The binder covers a patch of a bacterial copper ion binding protein where a cysteine-bearing loop runs into a helix, together with the end of a neighbouring helix and the loop that follows it. The binder is a helical minibinder of 91 residues.

Target sequence: MFKLNIEGMSCQHCVNTVTKILESMGNLKNIKVSLEDKAAYFEADKGGDFELIKAKVEEKGYKVTGWEEK

Starting binder: SPKEELREAINEFFDKLDEDLESVMPDGDKNEVFGIIESILLKFDSADDLVKALDKKIKDKYKKKTVEEVLKVVKKNYEEFLREYRIRVLN

Folding the sequences together gives this model.
């Protein structure tokens, strides 16, 4: 499981936006975005394309500060 | 269920507001404003009262012209939200 740290999510609409981005990747499973944790969680069979994910999330005005495998 | 209809109406409100504010402010500023609106969205039953409260919270954060445009867009979208809320959630 991967954790993606995200700054700038302020409401449920922000969570929905990030969720849609992660769903659009097509290879991520069990996606959960947490406003409280300031993070997104997901599974990827071969790891995630974190640079592409970061780029798409940051296009919407958030900041990806890092990621880690949990 | 009324709970699911409310959630859907709120999602539709913010989706449309996001679109309508695209030419008004950059995404980072929009995201900040969405957080403020969410905190007060269900506290009012009139668009004028919501906009007055929003003005108080954002007037010192952005240029006067930007604030005026945001309030105008929010008022229009909140009027639609209240109409949808009455139809889908209360009736």
């Amino acid at each position: 499981m991967f954790k993606l740290n995200i700054e700038g999510m302020s409401c449920q609409h922000c969570v929905n936006t990030v969720t849609k981005i992660l769903e659009s990747m097509g290879n991520l499973k069990n996606i959960k975005v947490s406003l409280e944790d300031k993070a997104a969680y997901f599974e990827a069979d071969k790891g995630g394309d974190f640079e592409l994910i970061k780029a798409k999330v940051e296009e919407k005005g958030y900041k990806v500060t890092g990621w880690e495998e949990k | 269920s009324p709970k699911e209809e409310l959630r859907e109406a709120i999602n539709e409100f913010f989706d449309k507001l996001d679109e309508d504010l695209e030419s008004v402010m950059p995404d980072g500023d929009k995201n900040e404003v969405f957080g403020i609106i969410e905190s007060i969205l269900l506290k009012f039953d009139s668009a004028d009262d919501l906009v007055k409260a929003l003005d108080k919270k954002i007037k010192d954060k952005y240029k006067k012209k930007t604030v005026e445009e945001v309030l105008k867009v929010v008022k229009k979208n909140y009027e639609e939200f209240l109409r949808e809320y009455r139809i889908r959630v209360l009736n």

All structures and binding outcomes here are computed predictions, not measurements. Each design is built on the reference, meaning the best binder up to that point, and compared with it.

At the start, F14 and D18 on binder helix 1 lie against target H13, with D18 also hydrogen bonding to it. On binder helix 2, D27 rests on target K60, F34 meets target H13, and E38 touches target C11 and hydrogen bonds to the backbone of Q12. Binder N31 sits against target C14 and Y62 and forms hydrogen bonds to Y62, to the K60 backbone and, through its own backbone, to S10.

The first design combines N11Y, D18T, N31Y and F34Y, and shows greatly reduced predicted binding. It has no reliable placement on the target, so its contacts cannot be read. Binder N11 only grazes target N16, but the other mutations replace residues that hold target H13 or reach toward Y62. The loss cannot be assigned to any one of them, and the starting binder remains the reference.

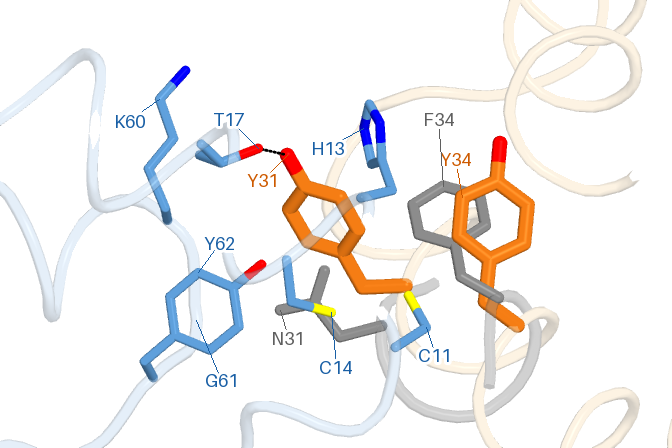
Binder mutations N31Y and F34Y near target C11, H13, C14, T17, K60, G61 and Y62, with old side chains in gray, new ones in orange and target residues in blue. Each close-up shows one of several predicted models, with close polar atoms joined by dashes; only those that persist from model to model count as bonds in the text.

Per the model, G28A probably enhances recognition of the target. Glycine and alanine at this helix 2 position both just brush target G61, so the contacts do not explain the gain. Alanine favors a helix more than glycine does and may steady this part of the binder. G28A is carried forward.

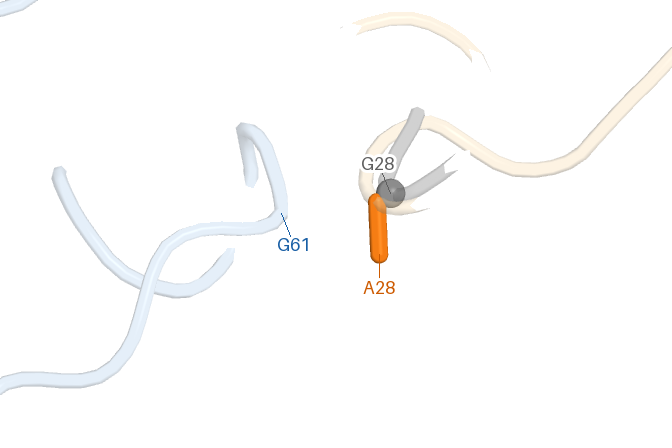
Binder mutation G28A beside target G61.

D27P reads as a predicted gain for binding. The proline rests on target K60, as the aspartate does. Proline is often well accommodated near the start of a helix, and it may fix the local backbone while offering a compact nonpolar surface to the lysine's carbon chain. D27P joins the reference.

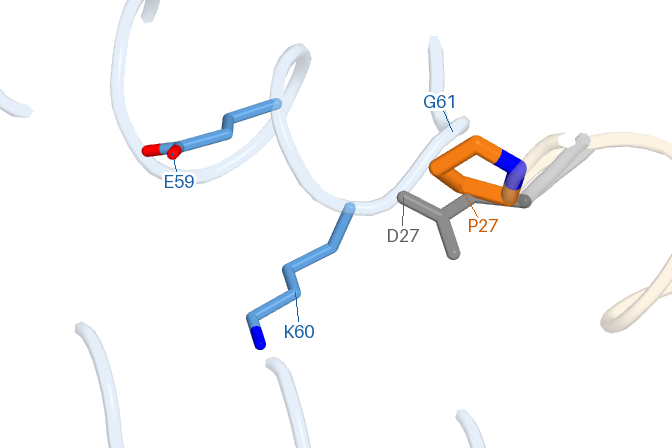
Binder mutation D27P beside target E59, K60 and G61.

Consider S46D, which is expected to leave binding alone. The position lies in a binder loop, and neither serine nor aspartate keeps any contact with the target. The added charge appears too distant to matter, and the reference keeps S46.

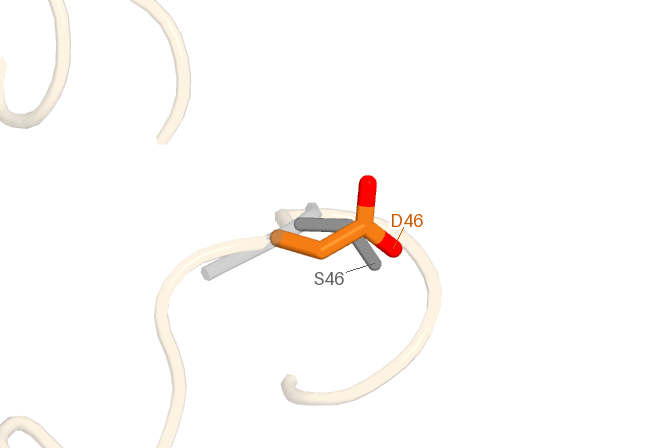
Binder mutation S46D, with no target residue close enough to be drawn.

Computationally, the binder carrying A9V, N11D, K57L and Y78F binds more favorably than the reference. On helix 1, where N11 only skims target N16, D11 makes a hydrogen bond to it, a natural pairing of a carboxylate with an amide. Binder positions 9, 57 and 78, on helices 1, 3 and 4, become more hydrophobic but stay clear of the target. The new bond is a plausible contributor, though effects on the binder's own fold cannot be separated from it. All four mutations are carried forward.

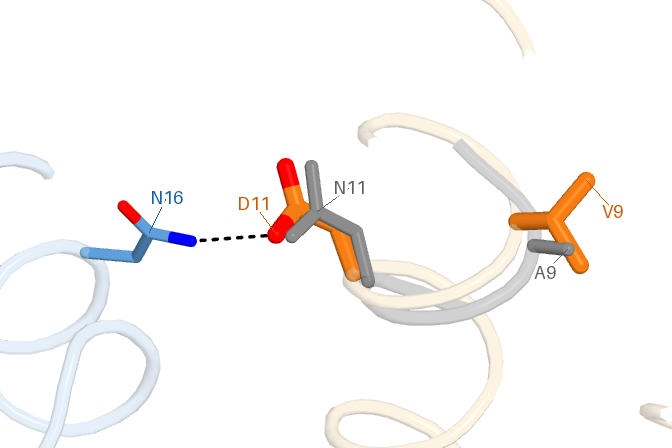
Binder mutations N11D and A9V, with target N16.

The G35L variant shows sharply reduced predicted binding. Glycine at this helix 2 position lies just within reach of target S10 and C11, and leucine presses against both. Binder E38 picks up contacts with target Q12 and the H13 backbone, but the backbone of binder N31 loses its hydrogen bond to target S10. The likely reading is that the side chain wedges the helix away from the target loop. G35 stays.

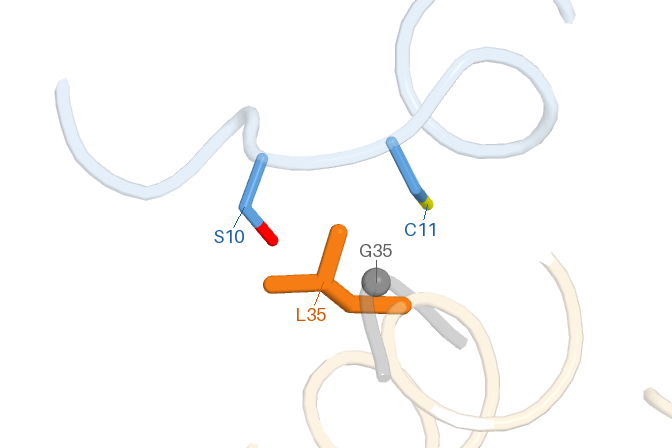
Binder mutation G35L beside target S10 and C11.

Per the model, F44Y probably leaves recognition of the target intact. It adds a hydroxyl to a ring in a binder loop, which has no lasting contact with the target in either form. The mutation is not kept.

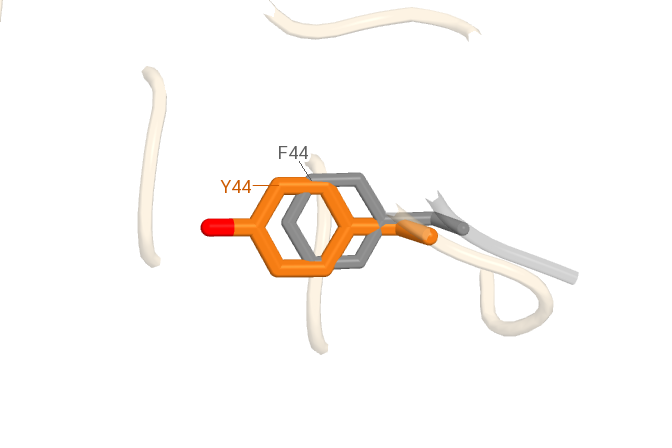
Binder mutation F44Y, with no target residue near enough to appear.

N31Q is a large predicted loss for binding, and the model cannot settle on a bound arrangement. Glutamine keeps the amide but carries it one carbon farther out. Since binder N31 fits against target C14 and Y62 while bonding to Y62 and the K60 backbone, the result suggests that reach matters here as well as chemistry. N31 stays.

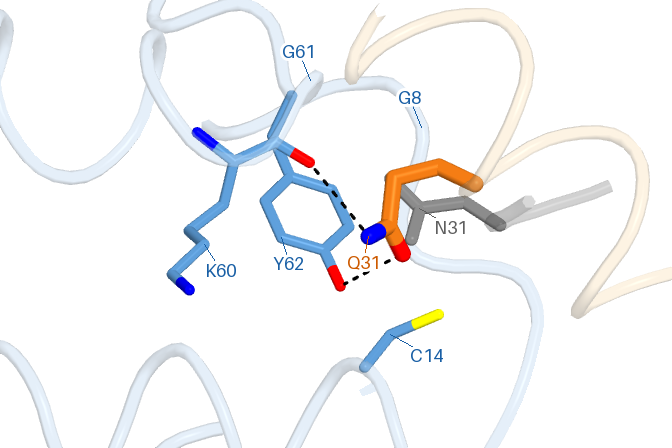
Binder mutation N31Q among target G8, C14, K60, G61 and Y62.

Consider F14L, D18L, A28V and N31H together, which are expected to worsen binding severely. No dependable complex emerges. The set removes the ring of binder F14 and the hydrogen-bonding group of D18, both partners of target H13. It also puts a branched side chain where A28 now sits snugly on target G61, and replaces the amide of N31. Any of these could contribute, and none is carried forward.

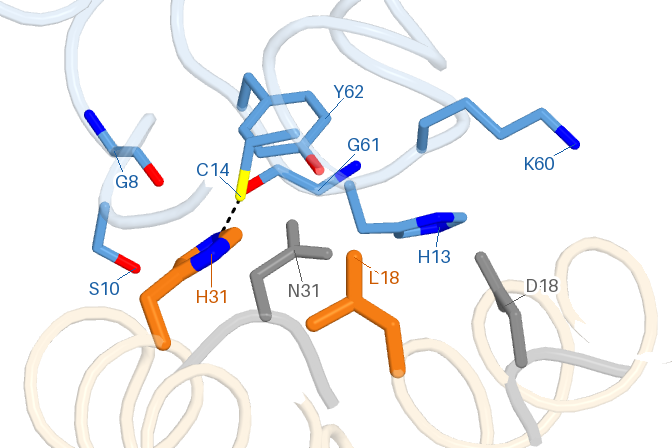
Binder mutations N31H and D18L near target G8, S10, H13, C14, K60, G61 and Y62.

Computationally, the binder carrying A28R binds comparably to the reference. Alanine lies against target G61, whereas arginine makes only glancing contact. Arginine is also a good helix former and can turn toward solvent, which fits the idea that this position matters more for the binder's helix than for touching G61. The reference keeps A28.

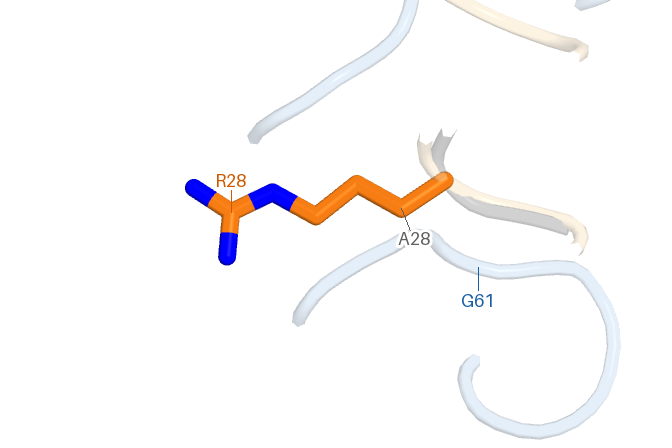
Binder mutation A28R beside target G61.

The F34M variant shows much weaker predicted binding. Methionine still meets target H13, but the rest of helix 2 sits differently: binder P27 leaves target K60, and N31 loses both its backbone bond to target S10 and its contact with C14. New contacts from binder E38 to target Q12 and the H13 backbone do not compensate. A rigid, flat ring may position the helix against the histidine in a way a flexible chain cannot. F34 stays.

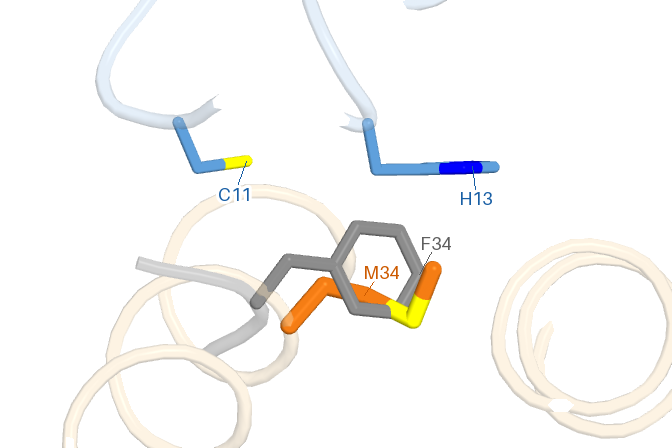
Binder mutation F34M beside target C11 and H13.

Per the model, P27Y probably impairs recognition of the target. Tyrosine leans on target K60 just as proline does, so the contacts offer no explanation. Aspartate and tyrosine both fare worse than proline here while touching the same lysine, which points toward proline's constrained backbone as the useful feature. P27 is retained.

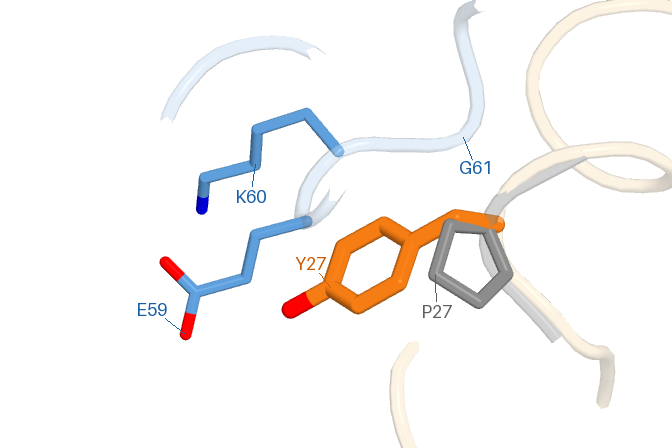
Binder mutation P27Y beside target E59, K60 and G61.

N31H on its own amounts to a heavy predicted loss for binding. Histidine keeps the hydrogen bonds to target S10 and the K60 backbone, still touches C14 and Y62, and adds contact with G61, but the hydrogen bond to Y62 is gone. Binder P27 shifts from target K60 to G61, and binder D18 no longer rests against target H13. As with glutamine, a larger polar side chain seems unable to reproduce the fit of asparagine. N31 stays.

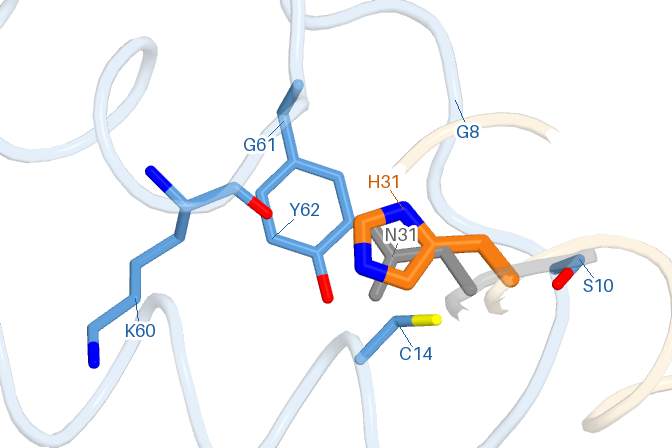
Binder mutation N31H among target G8, S10, C14, K60, G61 and Y62.

Consider F14K, which is expected to weaken binding drastically. The model finds no trustworthy position for this binder on the target. The mutation replaces the helix 1 ring that lies against target H13 with a flexible, positively charged chain, which presumably gives the histidine no comparable surface. It is not kept.

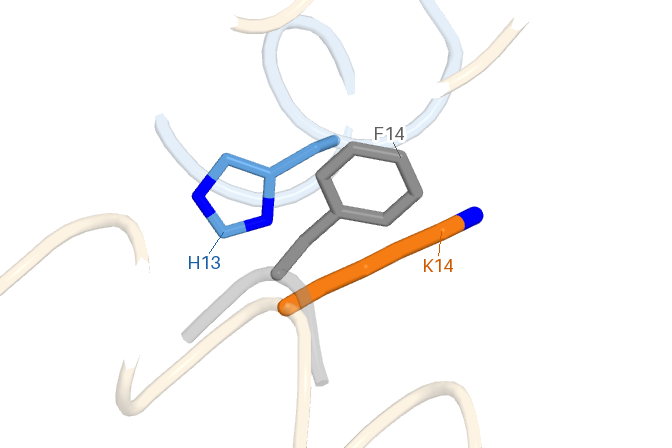
Binder mutation F14K beside target H13.

Computationally, the binder carrying D15N binds about as well as the reference. D15, on helix 1, forms a salt bridge with target K20, while the neutral asparagine only brushes K20 and H13. The salt bridge thus appears to add little, as is common for charge pairs exposed to water. The reference keeps D15.

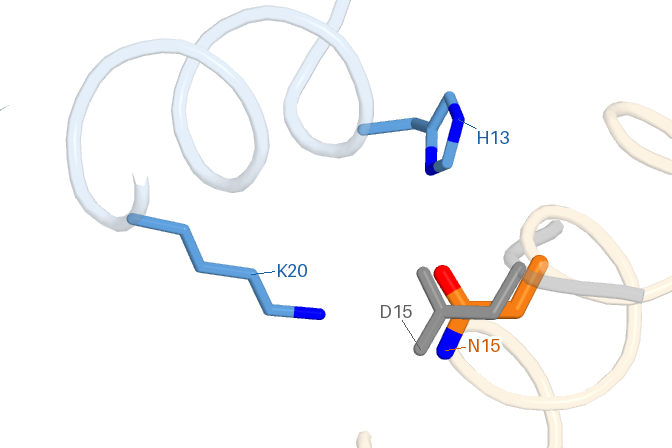
Binder mutation D15N near target H13 and K20.

The G35M variant shows reduced predicted binding. Methionine lies against target S10, and binder N31 loses its backbone hydrogen bond to S10 along with its contact with target C14. The penalty is smaller than for leucine, perhaps because an unbranched chain bends aside more easily. Both mutations cost the same backbone bond, which suggests that the helix needs to approach the target loop closely here. G35 stays.

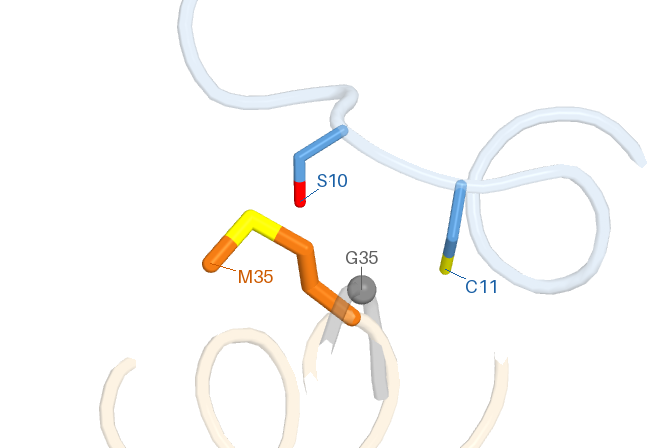
Binder mutation G35M beside target S10 and C11.

Per the model, the combination of D11R, D18G, N31Y and E38H probably impairs recognition of the target severely, and it yields no credible bound structure. Every replaced binder residue is a hydrogen-bonding partner: D11 for target N16, D18 for H13, N31 for Y62 and its neighbours, and E38 for the Q12 backbone. The N31 mutation is a suspect, given the single mutations there, but this design does not isolate it. The reference is unchanged.

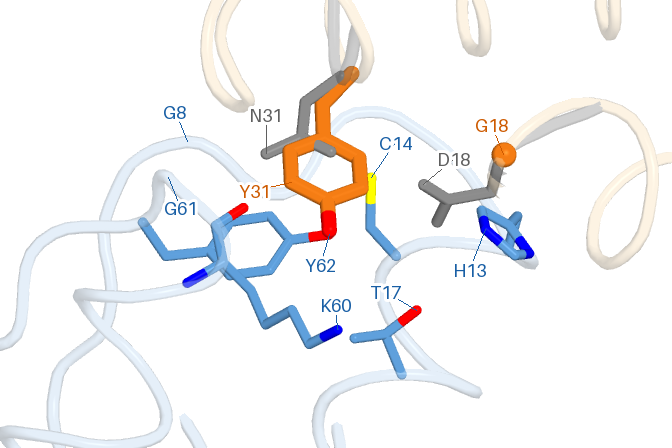
Binder mutations N31Y and D18G, with the variant laid onto the earlier design's pose, near target G8, H13, C14, T17, K60, G61 and Y62.

F14L alone counts as a major predicted loss for binding. Leucine still touches target H13, and binder R7 and E38 gain contact with target Q12, but binder N31 comes away from target C14. Hydrophobic contact with the histidine appears insufficient, and the smaller side chain may let the binder tilt toward Q12. F14 stays.

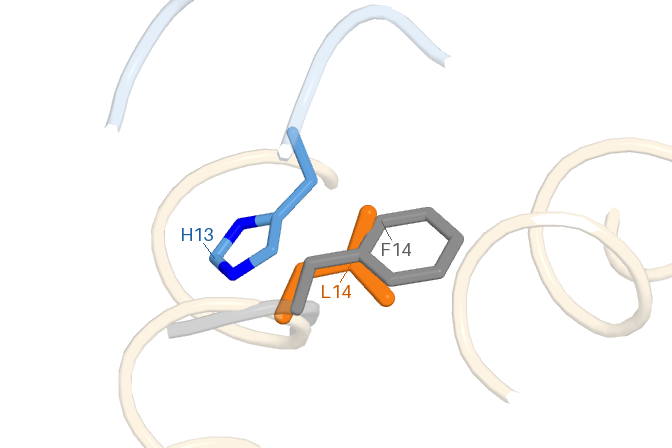
Binder mutation F14L beside target H13.

Consider F14I, which is expected to worsen binding greatly. Isoleucine also reaches target H13, yet binder D18 loses its hold on that histidine entirely and N31 again leaves target C14. Binder R7 gains contact with target Q12, and E38 a hydrogen bond to the H13 backbone. Taken with lysine and leucine, this suggests that the broad aromatic face of F14 is what seats H13 well. The mutation is not kept.

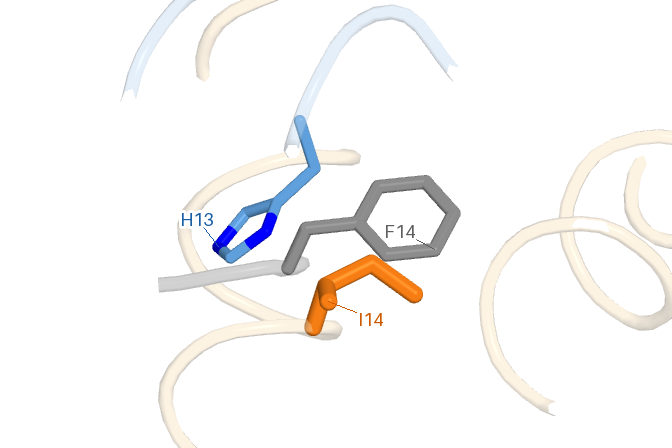
Binder mutation F14I beside target H13.

The best design overall carries A9V, N11D, D27P, G28A, K57L and Y78F. Its predicted binding is far better than that of the starting binder, and its interface is modelled with confidence.

Final binder: SPKEELREVIDEFFDKLDEDLESVMPPADKNEVFGIIESILLKFDSADDLVKALDKLIKDKYKKKTVEEVLKVVKKNFEEFLREYRIRVLN

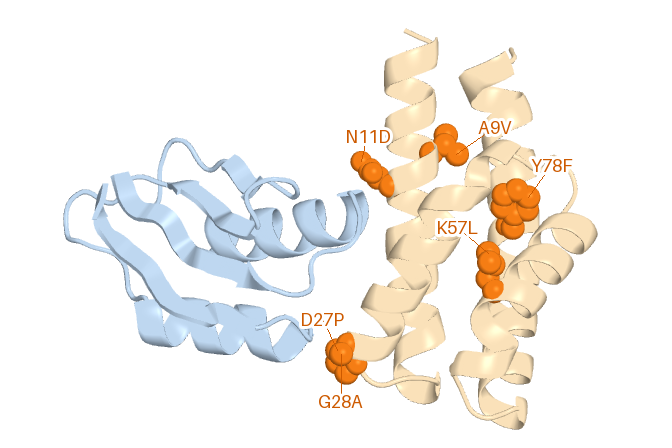
The whole final complex, with the target in pale blue, the binder in pale orange and the side chains that differ from the start as orange spheres.

For this target, the predictions favor a binder that surrounds target H13 with phenylalanines at binder positions 14 and 34, and places asparagine at 31 to bond with target S10, Y62 and the K60 backbone. They favor glycine at binder position 35, opposite target S10 and C11, proline at 27 against target K60, and a helix-forming residue such as alanine at 28 beside target G61. Binder D11, D18 and E38 supply hydrogen bonds to target N16, H13 and the Q12 backbone, though none is tested alone. The charge at binder position 15 appears dispensable, and the mutations at loop positions 44 and 46 make little difference.

The changes to avoid, by the same predictions, are non-aromatic replacements at binder positions 14 and 34, larger residues at 31, bulk at 35, and giving up the proline at 27. Extra contacts around target Q12 do not make up for loosening the fit of binder N31.